# Shaping an antibody Fv against a Bacillus MaoC-like protein

The site on this Bacillus MaoC-like domain-containing protein poses a mixed chemical problem. Its largely helical surface places acidic side chains among aromatic and aliphatic ones, so a binder has to cover greasy patches without stranding carboxylates away from water or a polar partner.

Target: MKTIEFIISEADIEAFAHVSGDFNPVHLDQEYAKVHGFPNRISHGLLTMGKVWSVLSSHFLKPNDLPYSYEMKFIAPVFVGDTVTLSINHVGDKWTIKGVCAKKPIINATILIKQ

Starting Fv: VH: EVQLQQSGPELVKPGASVKMSCKASGYTLTSNVMHWVKQKPGQGLEWIGYINFRIGAAKYNEKFKGKATLTSDKSSSTAYMELSSLTSEDSAVYYCARGWHARYWGQGTLVTVSA VL: DIVMTQSPATLSVTPGDRVSLSCRASQSIGDLLHWYRQKSHESPRLLIKYASRLESGIPSRFSGSGSGSDFTLSINSVEPEDVGVYYCQNLYSPPFTFGSGTKLEIK

Modelled complex:
């Protein structure tokens, strides 16, 4: 089992909104997020999935290793600026990832990769 | 308090280009986004696009692609808009507005295109 | 593009009147709508955020309601300084289009 960290930055959120076309202010406007009960802007779910993939692929995979299934359970919001700690396990094609922020679970993911 | 100071009025000939500026100042910056809005005399508001200071990316209303070019200088907190191939249809007041939701507005820059 | 339709185009009222201004979006935009007032020779001023939230420094006689595609700005007792053009704006997706405006006049 390996642990790796990443942060969802303001730049990440702004770039993802620009690319995805998802301009929901819960991701972009701190005042709007607070009114809706969040302490800060939240990451787009797909951005979190992309960051998890980026960390996994850069540390453990070769260029020709390809996913054929990627499922993520969103347990809690990921806030801009928070450090996500991933715990990664691997058996055969199956990669199991658990993500926490400040020791609270935020995601669980299963990725099937043909190596 | 955030203040947006726009450059002064412009009198220009058809076919020329004009570049105007919008400088942000104040102790609190809530967003890296600057919007630009056109208002022809006696008419309504038309969204031109935005520029993001952090990522340097712009998004345009399709009507203004090729007409307007949005740039920024993060070190001076200044956004720029250049209008090319000016015609009488470009005679308007142009506003900058800051924030993903246009909370703060500049005083406007009057552009007059006259033969 | 999301089309924002405002009605009426002009509204002539007496001070103290209660008024309502309508804005309709061509598709559902949730609560992602702002209201602005523009006085003559001034830049627009944000009044209402996200359909219903009053911007700081705006008098409590202003309120907003609605969600989805139908929105209303209300002034419960119009004052002479409320003269101007009122715009709604789509914040759901680019282009972040404005309505054509409602001109509020005092008789």
């Amino acid at each position: 089992m390996k642990t790796i960290e990443f942060i969802i930055s303001e730049a990440d959120i702004e770039a993802f909104a620009h690319v995805s076309g998802d301009f929901n202010p819960v991701h972009l406007d701190q005042e709007y997020a607070k009114v809706h009960g969040f302490p800060n802007r939240i990451s787009h779910g797909l951005l979190t999935m992309g960051k998890v993939w980026s960390v996994l692929s850069s540390h453990f995979l070769k260029p020709n290793d390809l996913p054929y299934s990627y499922e993520m359970k969103f347990i809690a919001p990921v806030f801009v600026g928070d450090t996500v700690t991933l715990s990664i396990n691997h058996v055969g094609d199956k990669w199991t990832i658990k993500g926490v922020c400040a020791k609270k679970p935020i995601i669980n993911a299963t990725i099937l990769i043909k190596q | 308090e955030v203040q947006l100071q726009q450059s002064g009025p412009e009198l220009v000939k058809p076919g020329a280009s004009v570049k105007m500026s919008c400088k942000a100042s104040g102790y609190t910056l809530t967003s890296n986004v600057m919007h630009w809005v056109k208002q022809k005399p006696g008419q309504g508001l038309e969204w031109i696009g935005y520029i993001n200071f952090r990522i340097g990316a712009a998004k345009y209303n399709e009507k203004f692609k090729g007409k307007a070019t949005l740039t920024s200088d993060k070190s001076s907190s200044t956004a720029y808009m250049e209008l090319s191939s000016l015609t009488s249809e470009d005679s308007a007041v142009y506003y900058c507005a800051r924030g993903w939701h246009a909370r703060y507005w500049g005083q406007g820059t009057l552009v007059t295109v006259s033969a | 593009d999301i089309v924002m339709t405002q009605s009426p185009a002009t509204l002539s009222v007496t001070p103290g009147d209660r008024v309502s201004l309508s804005c309709r979006a061509s598709q559902s935009i949730g609560d992602l709508l702002h209201w602005y007032r523009q006085k003559s020779h001034e830049s627009p001023r944000l009044l209402i955020k996200y359909a219903s939230r009053l911007e700081s420094g705006i008098p409590s006689r202003f309120s907003g309601s609605g969600s989805g595609s139908d929105f209303t700005l209300s002034i419960n007792s119009v004052e002479p300084e409320d003269v101007g053009v009122y715009y709604c704006q789509n914040l759901y997706s680019p282009p972040f289009t404005f309505g054509s405006g409602t001109k509020l006049e005092i008789k």

All structures and binding effects here are predictions from computer-generated interfaces, not measurements. Binder residues carry H: or L: for the heavy or light chain and are numbered sequentially along each, while unprefixed residues belong to the target. Each variant is built on the running best and compared with it.

## H:Ile55Leu/L:Leu32Glu/L:Tyr50Lys/L:Arg53Gly

H:Ile55 in CDR-H2 rests on Ala15. In the light chain, L:Leu32 and L:Tyr50 lie against Pro25 and Tyr32, L:Tyr50 also hydrogen-bonds to Asp29, and L:Arg53 touches Val35.

According to the structural model, this set greatly decreases binding, so the starting design stays. No reliable pose emerges. Putting two charges against a nonpolar patch is a plausible cause, but the four changes cannot be separated.

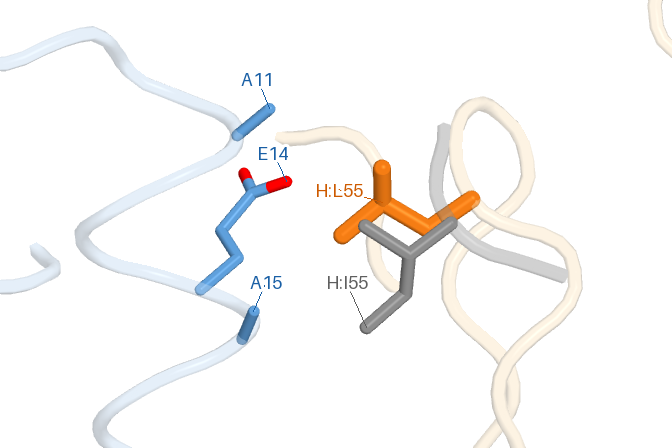
H:Ile55Leu near Ala11, Glu14 and Ala15, overlaid on the earlier pose, with the old side chain gray, the new one orange and target residues blue. Each close-up shows one of several predicted models, with close polar atoms joined by dashes; the text follows the consensus of the predictions, so the two can differ.

## H:Arg54Lys/H:Ile55Lys/H:Trp100Ala/L:Arg53Leu

H:Arg54 forms salt bridges with Glu10 and Glu14, and H:Trp100 in CDR-H3 covers Phe23 and Leu28. H:Ile55 and L:Arg53 contact Ala15 and Val35, respectively.

These changes are predicted to impair binding severely and are dropped. The model cannot place this variant with confidence. Losing the large indole could leave a hydrophobic gap, though the other changes may contribute.

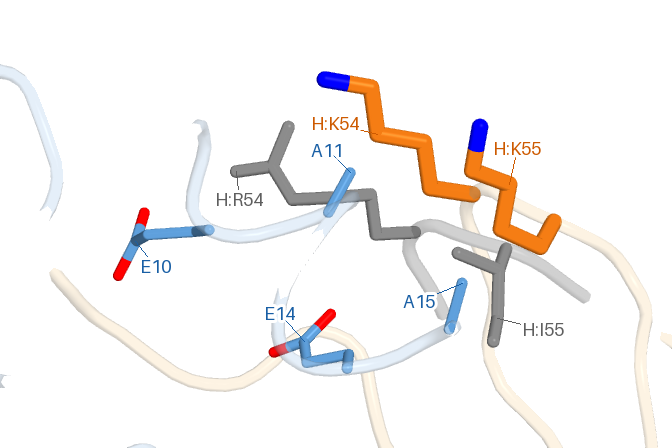
H:Arg54Lys and H:Ile55Lys with Glu10, Ala11, Glu14 and Ala15.

## H:Asn52Leu

H:Asn52 in CDR-H2 donates a hydrogen bond to Glu14.

With H:Asn52Leu, the binder is predicted to hold the target more firmly, and this becomes the running best. Leucine lies against Glu14 and His18, and H:Tyr50 now leans on His18 too. Meanwhile, Glu14 gains hydrogen bonds from H:Ser31 and the H:Asn32 backbone. The likely lesson is that a polar contact can be traded for packing when neighbours can satisfy the carboxylate.

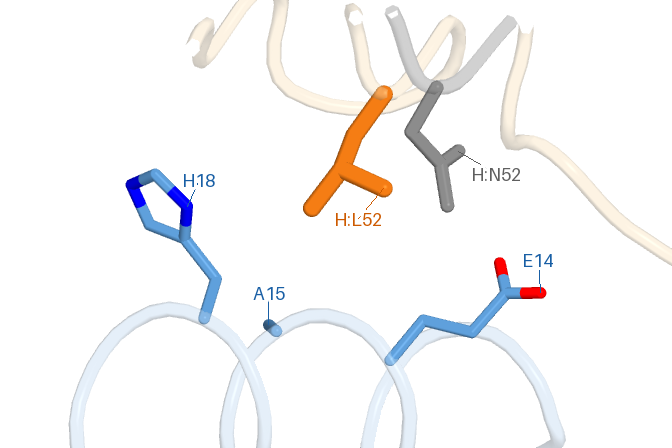
H:Asn52Leu with Glu14, Ala15 and His18.

## H:Asn32Ser/L:Asp31Pro/L:Leu32Lys/L:Tyr50Gln

H:Asn32 in CDR-H1 hydrogen-bonds to Glu14. L:Asp31 grazes Tyr32, L:Leu32 sits on Pro25, and L:Tyr50 spans Pro25, Asp29 and Tyr32.

Introducing these changes sharply decreases predicted affinity, and none is kept. The Fv docks differently: H:Ser32 bonds to Glu31, L:Lys32 bonds to His36, L:Gln50 only brushes Val35, and L:Pro31 has no stable partner. Stripping the nonpolar cover from Pro25 may be what unsettles the original arrangement.

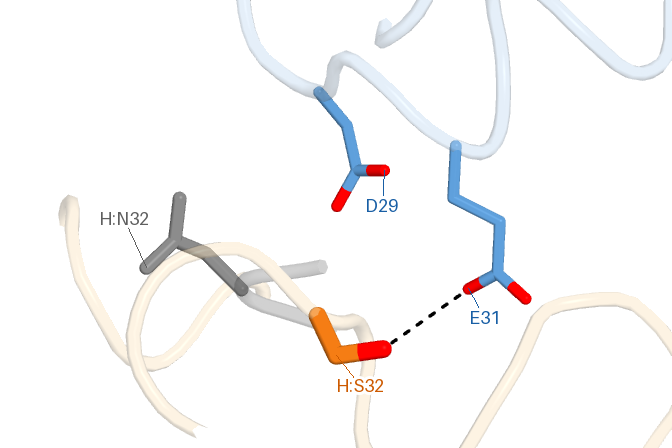
H:Asn32Ser with Asp29 and Glu31, with the earlier binder overlaid on the variant's pose.

## H:Tyr50Phe/H:Leu52His/H:Ala58Thr/H:Arg103His

H:Tyr50 hydrogen-bonds to His18 and packs against it and Phe23. H:Leu52 contacts Glu14 and His18, H:Ala58 skims His18, and H:Arg103 pairs with Glu31.

According to the structural model, the combination greatly decreases binding, so it is discarded. H:Phe50 keeps Phe23 but lacks the hydroxyl for His18. H:His52 bonds to Glu14 but leaves His18, as does H:Lys59. H:Thr58 still skims His18, and H:His103 gives up the salt bridge, merely grazing Asp29. The weakened grip on His18 is a reasonable suspect, despite a new contact there from H:Ile55.

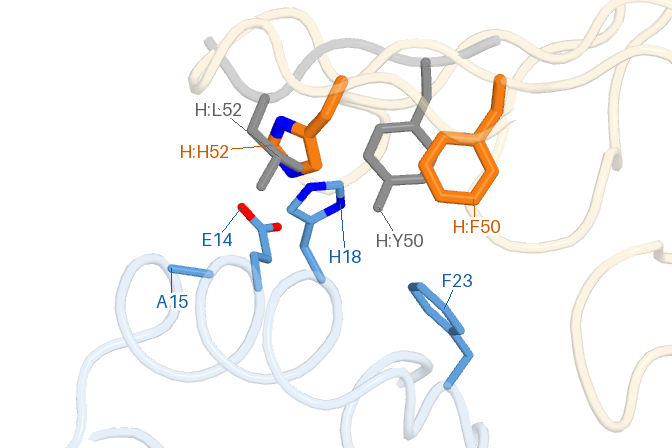
H:Tyr50Phe and H:Leu52His with Glu14, Ala15, His18 and Phe23.

## H:His101Lys/L:Arg53Ile

H:His101 in CDR-H3 makes only glancing contact with Pro25 and Asp29, while L:Arg53 in CDR-L2 lies on Val35.

This pair is predicted to improve binding and joins the running best. H:Lys101 forms salt bridges with both Asp29 and Glu31, and L:Ile53 keeps the Val35 contact. H:Lys59 also settles against Phe23, and L:Lys49 against Glu31. Lysine is longer and more reliably charged than histidine, and isoleucine is a natural match for valine, so either change could be helping.

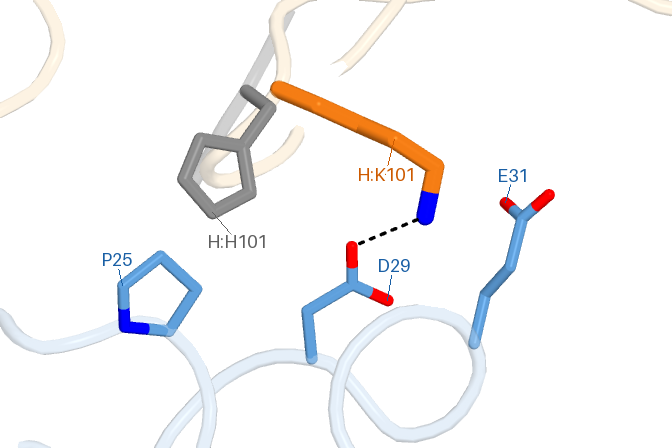
H:His101Lys with Pro25, Asp29 and Glu31.

## H:Leu52Ser/H:Arg103Lys

H:Leu52 packs against Glu14 and His18, and H:Arg103 makes its salt bridge to Glu31.

With these changes, the binder is expected to hold the target less firmly, so the running best stands. H:Ser52 hydrogen-bonds to Glu14 but no longer covers His18, and H:Lys103 finds no lasting contact. Glu14 gains H:Arg54 while losing hydrogen bonds from H:Ser31, H:Asn32 and H:Trp100. The result fits the earlier preference for leucine over a small polar residue, although the lost salt bridge confounds it.

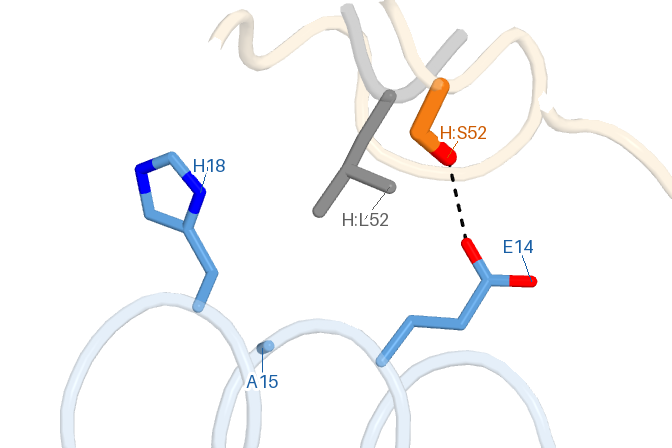
H:Leu52Ser with Glu14, Ala15 and His18.

## L:Phe96Ile

L:Phe96 in CDR-L3 sits against Phe23.

Introducing L:Phe96Ile decreases predicted affinity, and phenylalanine stays. Isoleucine makes no consistent target contact. H:Lys59 also loses its packing on His18 and Phe23, and L:Asp31 its hydrogen bond to Tyr32. Hydrophobicity alone seems insufficient here, presumably because it takes the ring's reach to meet Phe23.

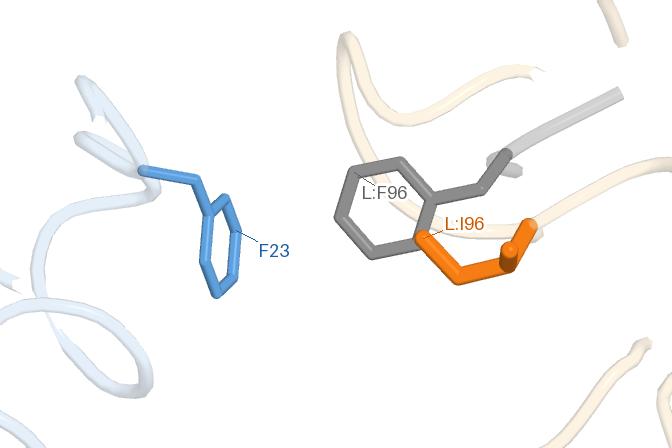
L:Phe96Ile with Phe23.

## H:Ser31Ile/H:Leu52Phe/L:Asp31Ile/L:Tyr50Ile

H:Ser31 and L:Asp31 hydrogen-bond to Glu14 and Tyr32, respectively. H:Leu52 lies on Glu14 and His18, and L:Tyr50 covers Pro25 and Tyr32 while bonding to Asp29.

According to the structural model, these changes drastically decrease binding, and they are set aside. There is no trustworthy pose to inspect. Three side chains lose their ability to hydrogen-bond and H:Phe52 adds bulk, any of which could matter. This is also the third replacement of L:Tyr50 to fare badly, always alongside other changes.

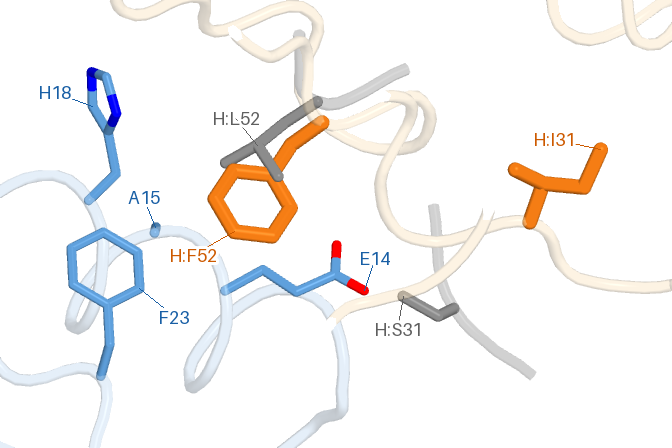
H:Ser31Ile and H:Leu52Phe with Glu14, Ala15, His18 and Phe23.

## L:Pro94Gln

L:Pro94 in CDR-L3 also borders Phe23.

L:Pro94Gln is expected to impair binding and is not retained. Glutamine still touches Phe23, but L:Phe96 and H:Lys59 no longer do, and the lysine gains a bond to the His18 backbone. L:Glu55 also ends up near the like-charged Glu31. A longer polar side chain appears to disturb the cluster around Phe23.

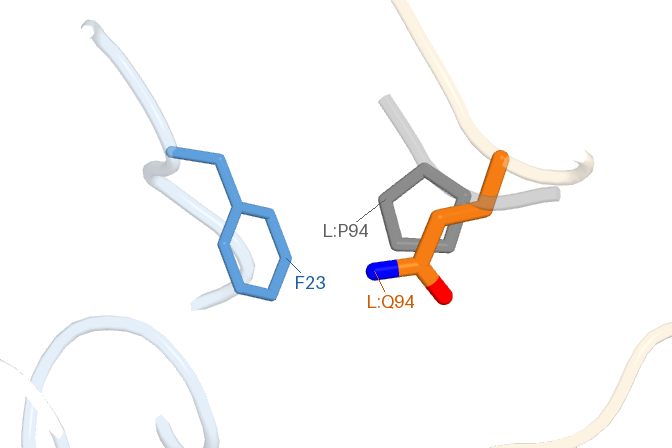
L:Pro94Gln with Phe23.

## L:Asp31Pro

L:Asp31 in CDR-L1 both touches and hydrogen-bonds to Tyr32.

With L:Asp31Pro, the binder is predicted to hold the target about as firmly, so the running best is unchanged. Proline only brushes Tyr32, suggesting that the hydrogen bond is worth little, as often happens where water can compete. This change alone is therefore unlikely to explain the altered docking of the earlier variant containing it.

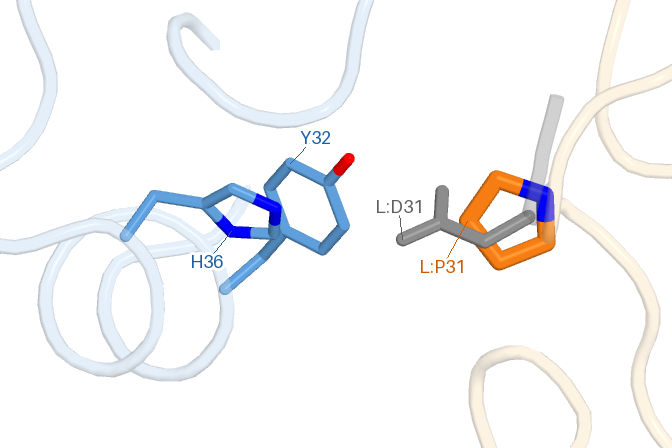
L:Asp31Pro with Tyr32 and His36.

## H:Thr30Ser

H:Thr30 in CDR-H1 has only marginal contact with Glu10 and Arg41.

Introducing H:Thr30Ser leaves predicted affinity essentially unchanged, and threonine stays. Serine still grazes Glu10, and the missing methyl group apparently does little at this rim position.

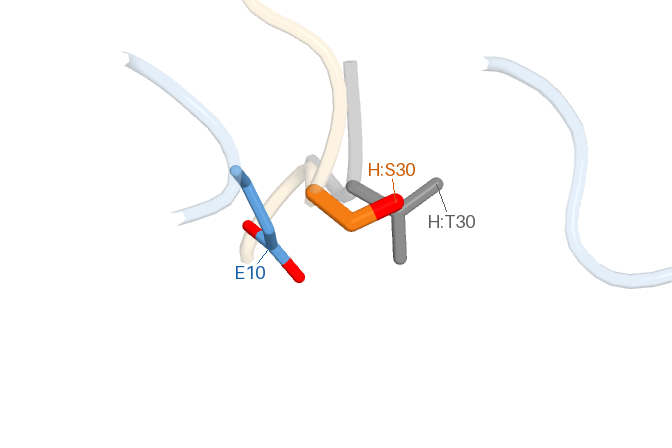
H:Thr30Ser with Glu10.

## H:Ile55Met

H:Ile55 covers the small side chain of Ala15.

According to the structural model, H:Ile55Met leaves binding largely unaffected, and it is not adopted. Methionine makes the same contact, so the position seems to accept more than one nonpolar shape. L:Glu55 again approaches Glu31, with no evident net cost.

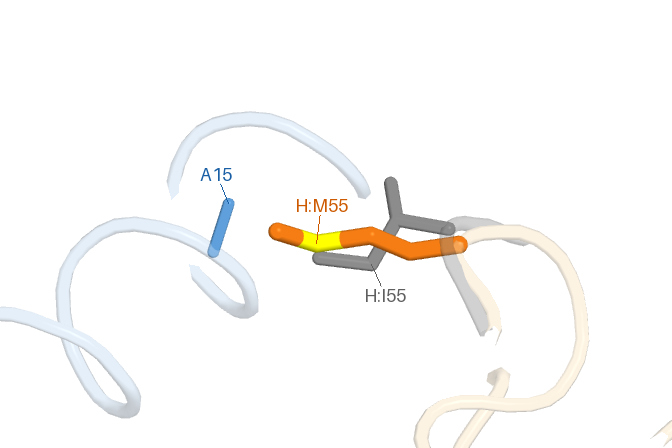
H:Ile55Met with Ala15.

## H:Gly56Asp/L:Leu32Val/L:Ser52Thr/L:Leu91Gly

Of these four, only L:Leu32 consistently touches the target, at Pro25 and Tyr32. H:Gly56, L:Ser52 and L:Leu91 lie in CDR-H2, CDR-L2 and CDR-L3.

Together the changes are predicted to improve binding, and all four enter the running best. L:Val32 keeps only Pro25, and the other three still make no stable contact. H:Arg54 gains packing on Glu10 and Glu14 and a salt bridge to Glu14, which loses its hydrogen bonds from H:Ser31, H:Asn32 and H:Trp100. Much the same exchange accompanied H:Leu52Ser/H:Arg103Lys, so the contacts do not explain the gain. An indirect effect on loop shape is possible.

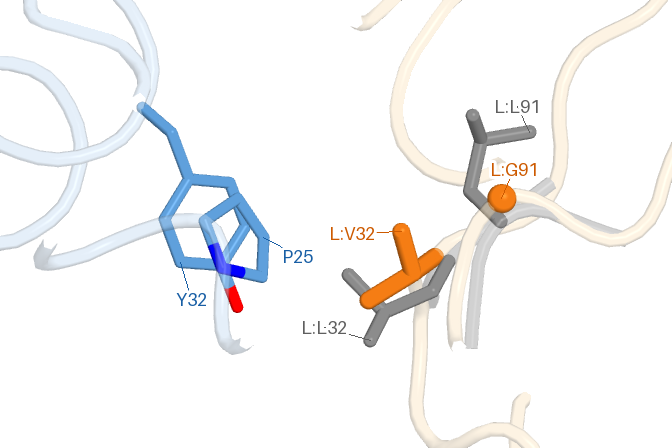
L:Leu32Val and L:Leu91Gly with Pro25 and Tyr32.

## H:Arg103Glu/L:Pro94Ala

H:Arg103 is paired with Glu31, and L:Pro94 rests against Phe23.

With both changes, the binder is expected to hold the target about as firmly, and the running best stays. H:Glu103 has no persistent contact, and L:Ala94 just reaches Phe23. Unless the two effects cancel, the salt bridge is dispensable, perhaps because H:Lys101 and L:Lys49 already serve Glu31. That points toward position 52 as the problem in H:Leu52Ser/H:Arg103Lys. Alanine may be tolerated where glutamine is not because it is too small to crowd its neighbours.

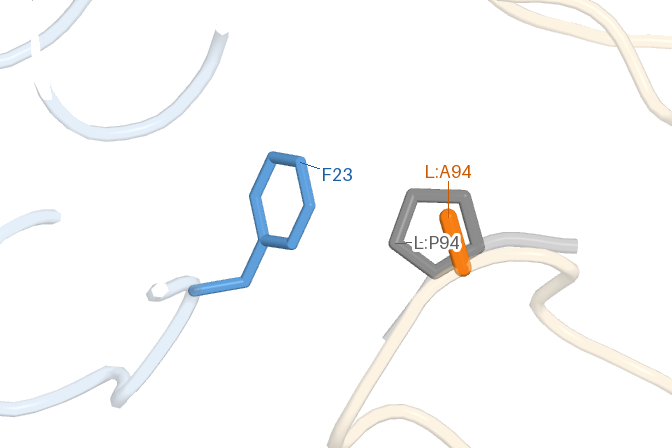
L:Pro94Ala with Phe23.

## H:Trp100Glu

H:Trp100 lies across Phe23 and Leu28.

Introducing H:Trp100Glu greatly decreases predicted affinity, so tryptophan stays. Glutamate loses both contacts and sits close to Asp29, while H:Leu52 slips off Glu14. Lost hydrophobic cover and charge repulsion probably compound each other, consistent with the poor showing of the variant containing H:Trp100Ala.

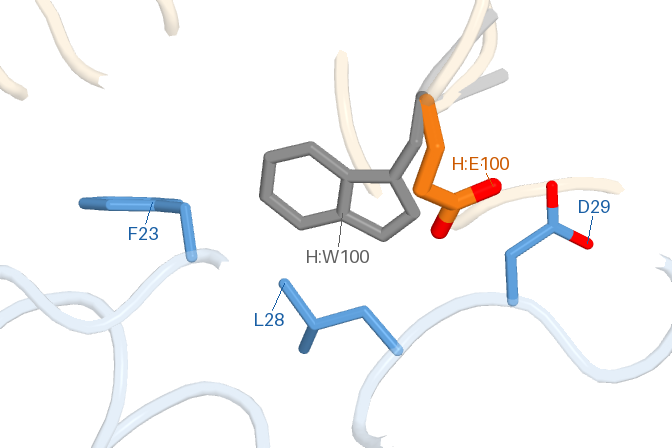
H:Trp100Glu with Phe23, Leu28 and Asp29.

## What this target wants from a binder

The best design overall carries H:Asn52Leu/H:Gly56Asp/H:His101Lys/L:Leu32Val/L:Ser52Thr/L:Arg53Ile/L:Leu91Gly. It is predicted to bind far better than the starting Fv, with a confidently modelled interface.

Final Fv: VH: EVQLQQSGPELVKPGASVKMSCKASGYTLTSNVMHWVKQKPGQGLEWIGYILFRIDAAKYNEKFKGKATLTSDKSSSTAYMELSSLTSEDSAVYYCARGWKARYWGQGTLVTVSA VL: DIVMTQSPATLSVTPGDRVSLSCRASQSIGDVLHWYRQKSHESPRLLIKYATILESGIPSRFSGSGSGSDFTLSINSVEPEDVGVYYCQNGYSPPFTFGSGTKLEIK

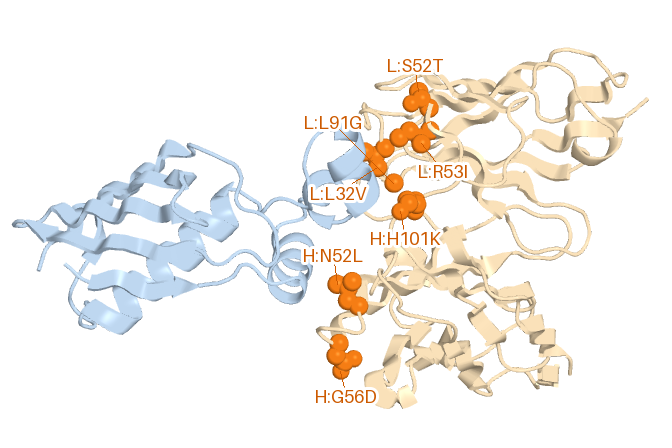
The whole final complex, with the target pale blue, the binder pale orange and side chains that differ from the start as orange spheres.

The predictions favor aromatic cover for Phe23 and Leu28. H:Trp100 and L:Phe96 have the clearest support, with a compact residue at L:94 beside them. H:Tyr50 and L:Tyr50 combine ring packing with hydrogen bonds to His18 and Asp29, respectively, and look worth keeping, although neither is changed in isolation.

Along the helix bearing Glu14, the models favor leucine at H:52 and accept isoleucine or methionine at H:55. Modest nonpolar residues at L:32 and L:53 fit Pro25 and Val35. Positive charge appears best placed at H:54, facing Glu10 and Glu14, and at H:101 and L:49, facing the Asp29 and Glu31 patch. H:30, L:31 and probably H:103 are more forgiving.

The predictions argue against an acid at H:100, isoleucine in place of the ring at L:96, and a long polar side chain at L:94. Less directly, they also disfavor charged residues over Pro25 and giving up the packing at H:52 to gain a hydrogen bond.